Student: The target is a cyanophycin synthetase family protein. What site does this minibinder occupy?

Target sequence: MTVRPDRIVADIRVADEACVLTSEDMIDKALSRYPHLLDHACVNDRGETFGAVASRTSVAHLVEHMTIEGQARLSSGAKRLFVGKTSWTNRAKLLARVEISYEDDLVALSSLRAAVLFADYLLREREEENSSRR

Starting binder: GPPDEYHSVYWPDDKKDRSRAFLRERGKDIPEIRRELLRFIVENPGLDFDEILASFQEFLDENY

Here is the predicted structure of the unmutated complex.
């Protein structure tokens, strides 16, 4: 994870193929903590918002949007624009990159850490639920 | 298939309204161009919002 003058760059390694994509249940739970996720503007192949792809997008992409909303919630300056970008740097090795603009780098890093930990929690909970349904 | 990358913008309402007005004034408030504007904003982090719109005008003149 690197901090540059205008953005944070984080490389995210997805644990395995089962952890690549979000699910409807994950997003329902994410909305309890990040209620505006679905309304974020997003360039994607389904529509004009994160909501258009949220239930079947990469987990790194979810982390990006949660980090953006985490910062917006804590912003000391009203009406701040935040931007982000998510890409696979090596899809075969499950390595993604998330880039996040920031107002305050410490707030941005804290928001990213919270988003990563929450995404990990949601993935672990899904794995437990899938295992109990054997 | 799903794209290899995503570009995301959290809008304050005033900038969202201005960007929509900018495109509407030019007859370009359509989904394809709205997506291009979002991508442009994400990829030009050093420009303030007025500079973004001015530079995007040049893009529109060349491509649309």
């Amino acid at each position: 994870m690197t901090v540059r003058p205008d953005r944070i760059v984080a490389d995210i390694r997805v644990a395995d193929e089962a952890c690549v994509l979000t699910s409807e249940d994950m997003i329902d739970k994410a909305l309890s903590r990040y209620p505006h996720l679905l309304d974020h503007a997003c360039v994607n192949d389904r529509g004009e918002t994160f909501g258009a792809v949220a239930s079947r997008t990469s987990v790194a992409h979810l982390v990006e949007h949660m980090t953006i909303e985490g910062q917006a919630r804590l912003s000391s300056g009203a009406k701040r624009l935040f931007v982000g970008k998510t890409s696979w740097t090596n899809r075969a090795k499950l390595l993604a990159r998330v880039e996040i603009s920031y107002e305050d780098d410490l707030v941005a890093l804290s928001s990213l850490r919270a988003a990563v930990l929450f995404a990990d929690y949601l993935l672990r909970e899904r794995e437990e639920e899938n295992s109990s349904r054997r | 298939g799903p794209p290899d990358e995503y570009h995301s913008v959290y809008w304050p309402d005033d900038k969202k309204d201005r960007s929509r007005a900018f495109l509407r004034e030019r007859g370009k408030d359509i989904p394809e161009i709205r997506r291009e504007l979002l991508r442009f904003i994400v990829e030009n982090p050093g420009l303030d919002f007025d500079e973004i719109l001015a530079s995007f005008q040049e893009f529109l003149d060349e491509n649309y």

Tutor: The binder lays a strand between the target's strand around Gly84 and its loop around Val43, with a binder helix alongside. All structures and binding outcomes here are computed, not measured.

Student: In the first step, how would binding shift with Pro12Asn?

Tutor: It would probably strengthen. The binder's loop proline rests against target Lys79, Arg80 and Leu81. Asparagine keeps only Arg80 but adds a backbone hydrogen bond to it. Unlike proline, it has a backbone NH, which may explain the gain. This becomes the current lead.

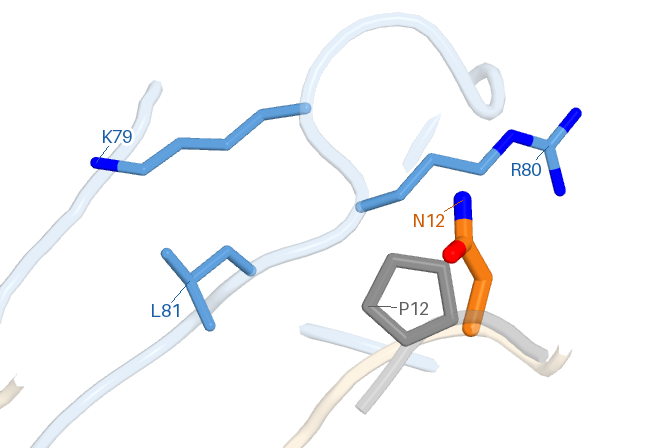
Pro12Asn beside target Lys79, Arg80 and Leu81, with the old side chain gray, the new one orange and target residues blue. Dashes in these pictures mark polar contacts in a single prediction; the text follows the consensus of the predictions, so the two can differ.

Student: Is the Asp4Glu variant a poorer binder than the current lead?

Tutor: No, it is predicted to be equivalent, so the lead stands. This loop residue loses its backbone hydrogen bond with target Trp88 and only grazes that strand, suggesting the bond is dispensable.

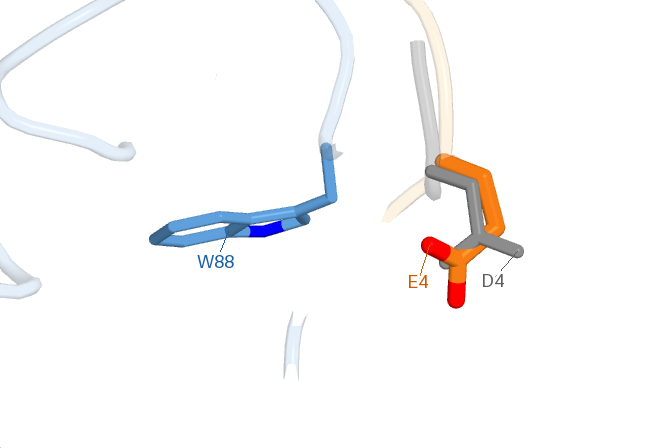
Asp4Glu beside target Trp88.

Student: Is the Val9Ile variant stronger?

Tutor: No, it is predicted to be far weaker. Valine, in the binder's strand, forms a backbone hydrogen bond with target Ala41. Isoleucine yields no reliable pose, so crowding by its extra carbon is only a guess. Valine stays.

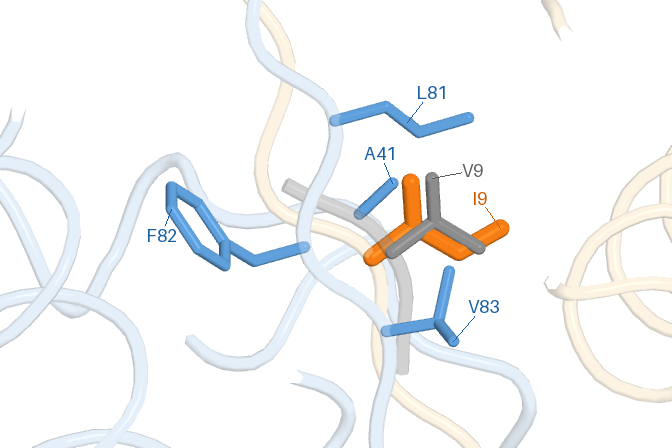
Val9Ile among target Ala41, Leu81, Phe82 and Val83.

Student: Does Tyr6Glu make a better binder?

Tutor: No, a much worse one is expected, so it is dropped. The strand tyrosine lies against target Asn44 and His61, hydrogen-bonds to Thr57 and pairs backbones with Thr86. The variant cannot be placed confidently; perhaps a carboxylate is a poor fit where a ring sits.

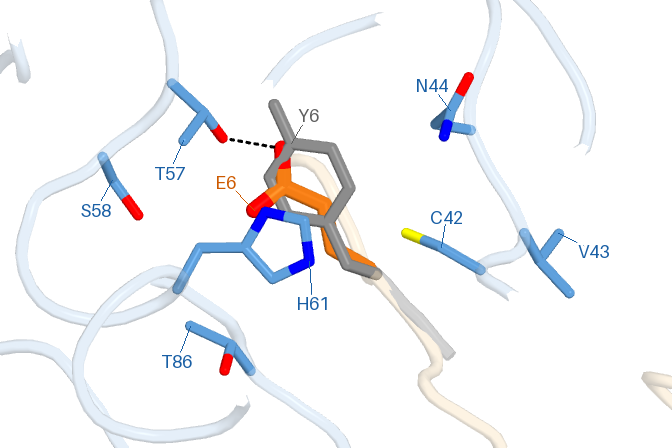
Tyr6Glu among target Asn44, Thr57, His61 and Thr86.

Student: How would binding shift with Arg35Ile?

Tutor: It would likely weaken sharply, so arginine stays. From the binder's second helix, it leans on target Val43. Isoleucine could in principle do so too, yet gives no trustworthy complex. That contact alone doesn't explain the loss.

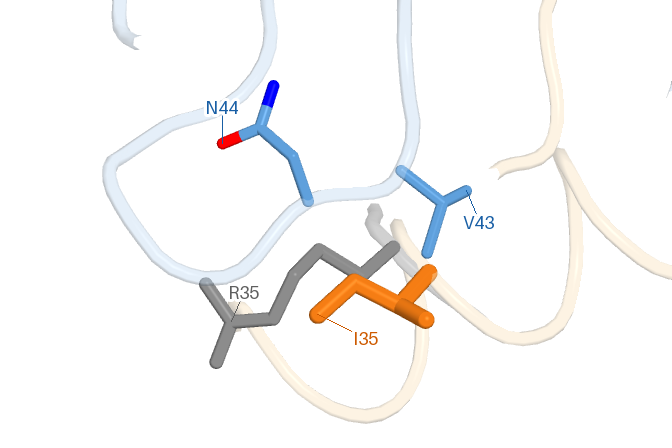
Arg35Ile near target Val43 and Asn44.

Student: Is the Tyr10Arg variant a poorer binder?

Tutor: No, it is modelled as better and becomes the current lead. Both loop residues touch target His40, Ile68 and Ala72 and pair backbones with Phe82. Arginine gives up packing against Phe82 but reaches target Glu69, forming a salt bridge that plausibly drives the gain. Binder Tyr6 and Val9 also settle against target Thr86 and Val83, respectively.

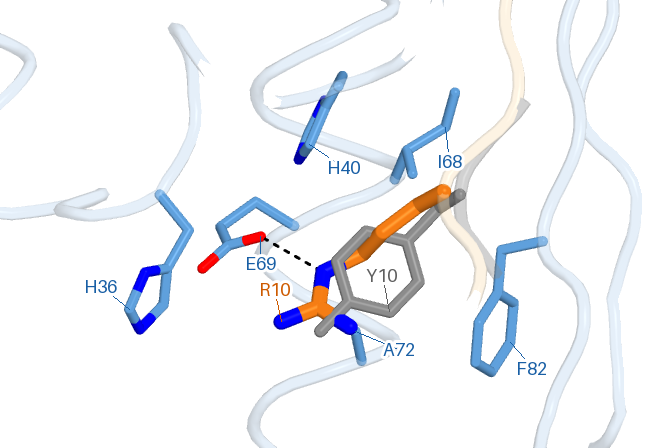
Tyr10Arg among target His40, Ile68, Glu69, Ala72 and Phe82.

Student: Is the Leu47Asp variant stronger than that?

Tutor: Yes, it is predicted to be stronger and is carried forward. The loop leucine has no steady partner, whereas aspartate lies against target Arg80 and forms a salt bridge. That charge pairing seems to outweigh losses elsewhere, including binder Lys15's hydrogen bond to target Lys79 and binder Ile41's contact with target Leu81.

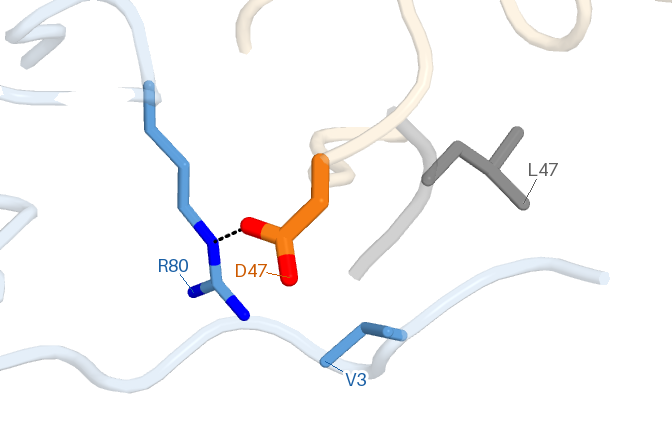
Leu47Asp near target Val3 and Arg80, with the old binder laid onto the new pose.

Student: Does Val42Ala improve the binder?

Tutor: No, it is computed to be far worse, so valine stays. On the second helix, valine covers target Val83 while its backbone hydrogen-bonds to target Arg7. Alanine merely brushes the surface, and the salt bridges from binder Glu43 and Asp47 to target Lys85 and Arg80 vanish. Valine's bulk may seat the helix.

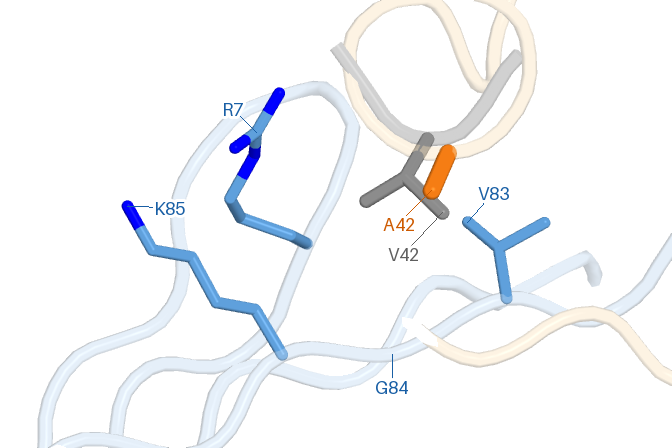
Val42Ala near target Arg7, Val83, Gly84 and Lys85.

Student: What would Pro31Lys do to binding?

Tutor: It would likely weaken it, so proline stays. Neither residue steadily touches the target from this spot in the second helix. However, binder Arg35 swaps target Val43 for a hydrogen bond to Asn44's backbone, and binder Asp47 loses target Arg80, so the effect may be indirect.

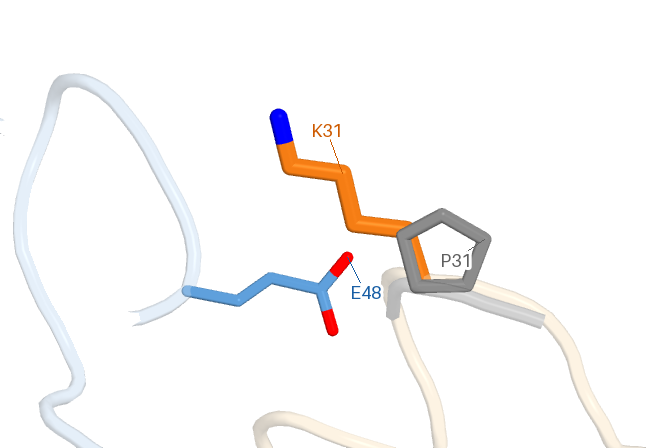
Pro31Lys with target Glu48.

Student: Is the Arg10Tyr reversion poorer than the current lead?

Tutor: Yes, it is predicted to be poorer, and arginine stays. Tyrosine regains packing against target Phe82 but forfeits the Glu69 salt bridge, while binder Asp47 loses target Arg80. This supports the inference that positive charge suits position 10.

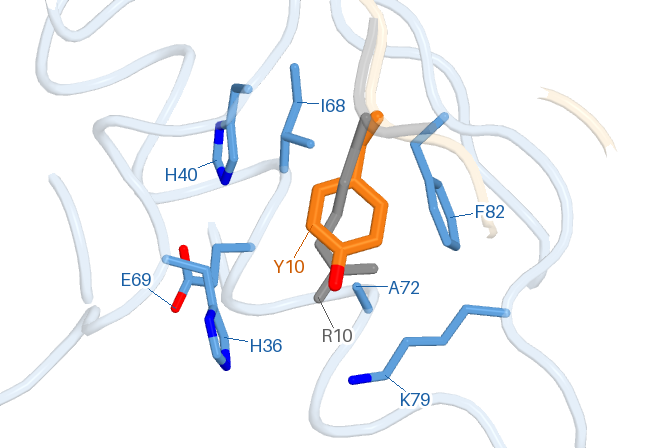
Arg10Tyr among target His40, Ile68, Glu69 and Phe82.

Student: Is the Tyr6His variant stronger?

Tutor: No, it is modelled as equivalent, leaving the lead unchanged. Histidine retains target Asn44, His61 and the backbone pairing with Thr86, and hydrogen-bonds to target Val43's backbone instead of Thr57. Another aromatic ring can apparently serve here.

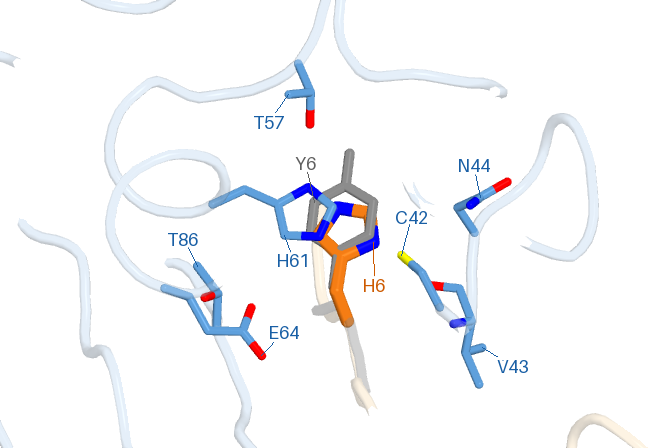
Tyr6His among target Val43, Asn44, Thr57 and His61.

Student: Does Gly1Met make a better binder?

Tutor: No, a far worse one is predicted, so glycine stays. Either terminal residue only skims target Asp45. Binder Val9 loses target Val83 and binder Asp47 loses target Arg80, but the local contacts don't explain why.

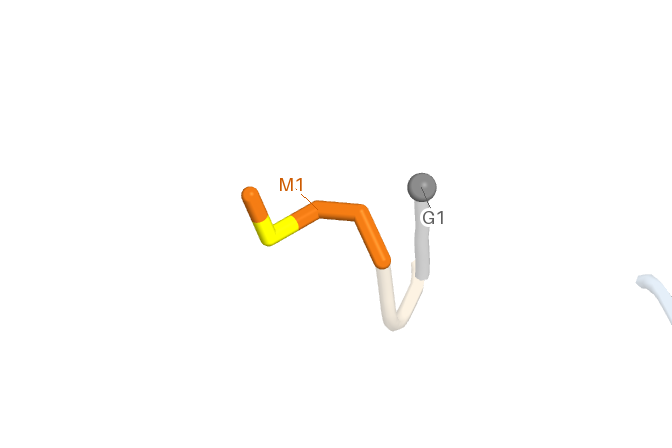
Gly1Met, with no target residue close enough to be drawn.

Student: How would binding shift with Tyr6Leu?

Tutor: It would probably weaken, so tyrosine stays. Leucine keeps target Asn44, His61 and the backbone pairing, but its side chain cannot hydrogen-bond, and binder Glu5 loses its salt bridge to target Lys85. Taken with histidine and glutamate, this suggests a preference for a ring bearing a polar group.

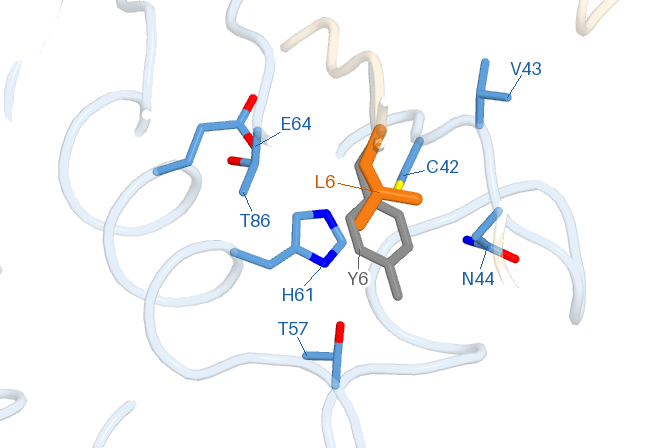
Tyr6Leu among target Asn44, Thr57, His61 and Thr86.

Student: Is the Leu38His variant a poorer binder?

Tutor: Yes, it is expected to be poorer and is set aside. Leucine, on the second helix, nestles against target Ala41 and Val43, which histidine scarcely reaches. A polar ring probably matches this hydrophobic patch less well.

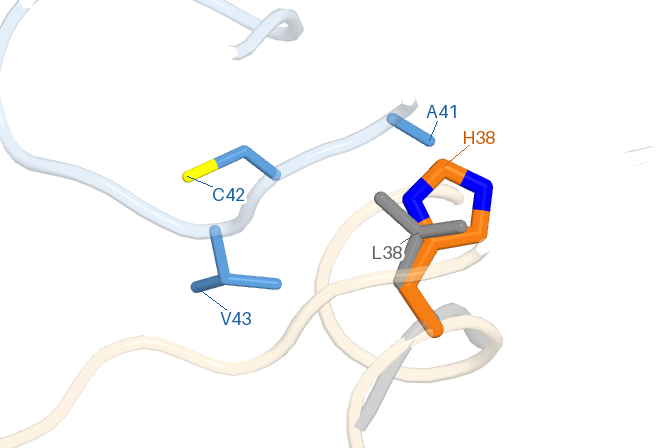
Leu38His beside target Ala41, Cys42 and Val43.

Student: Is the Arg10His variant stronger than the current lead?

Tutor: No, it is predicted to be far weaker, so arginine remains. Histidine keeps target His40, Ile68 and Ala72 but, being shorter and mostly neutral, makes no salt bridge to Glu69. Binder Asp47 again loses target Arg80. Tyrosine shares both losses, so they don't explain histidine's larger drop.

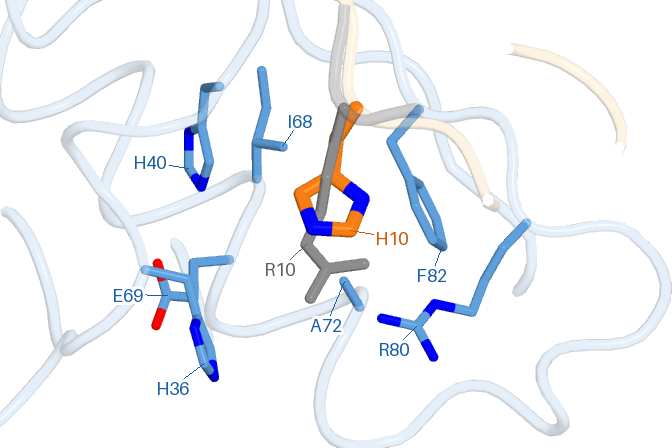
Arg10His among target His40, Ile68, Glu69 and Ala72.

Student: Does Glu51Ile make the binder better?

Tutor: No, predicted binding is about the same, and the lead stands. Neither side chain has a steady target contact from the third helix, which probably explains the tolerance.

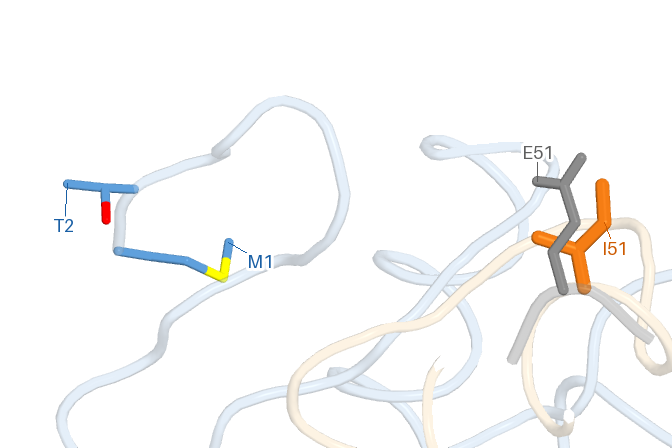
Glu51Ile with target Met1 and Thr2.

Student: How would binding respond to Arg34Thr?

Tutor: It would likely weaken greatly, so the substitution is dropped. Arginine, on the second helix, forms a salt bridge with target Glu48. Threonine is short and uncharged, and the variant has no dependable pose, suggesting that this bridge anchors the helix.

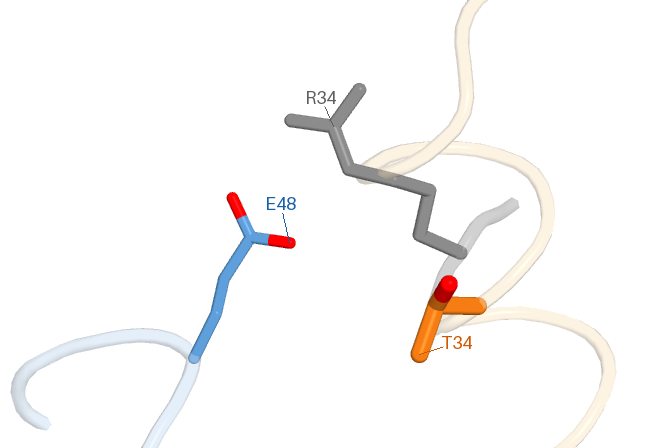
Arg34Thr near target Glu48, with the variant laid onto the earlier design's pose.

Student: Which design is best overall?

Tutor: The one carrying Pro12Asn, Tyr10Arg and Leu47Asp. It is predicted to bind far better than the start, with a confidently modelled interface, although binder Asn12 no longer shows a steady contact there.

Final binder: GPPDEYHSVRWNDDKKDRSRAFLRERGKDIPEIRRELLRFIVENPGDDFDEILASFQEFLDENY

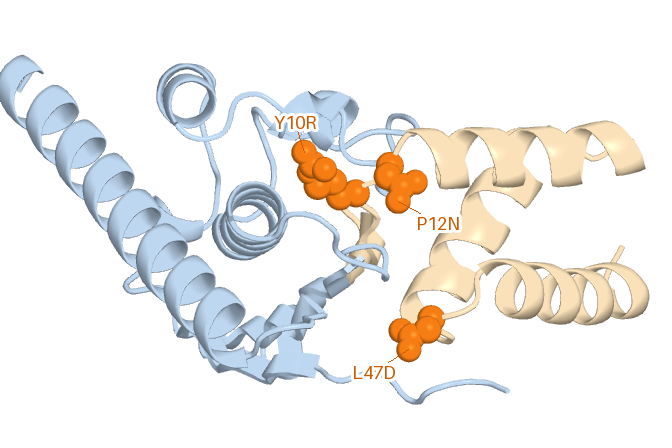
The final complex, with the target pale blue, the binder pale orange and the side chains changed by Pro12Asn, Tyr10Arg and Leu47Asp as orange spheres.

Student: So what does this target want from a binder?

Tutor: The predictions favor an extended segment pairing backbones with target Phe82, Gly84 and Thr86. Along it, they favor tyrosine or histidine at binder position 6, valine at 9, and arginine at 10 to reach target Glu69. Binder Ser8 hydrogen-bonds to target Glu64 and His65, though no step tests it.

On the neighboring helix, they favor hydrophobic Leu38 and Val42 over target Ala41, Val43 and Val83, with binder Arg34 facing target Glu48 and binder Arg35 against target Val43. In the binder's loops, they prefer asparagine to proline at 12, and aspartate at 47 opposite target Arg80.

They disfavor removing those charge pairs, losing the ring at 6, isoleucine at 9 or 35, a polar ring at 38 and a smaller side chain at 42. Even binder Gly1 and Pro31, with little or no target contact, are not safely replaced.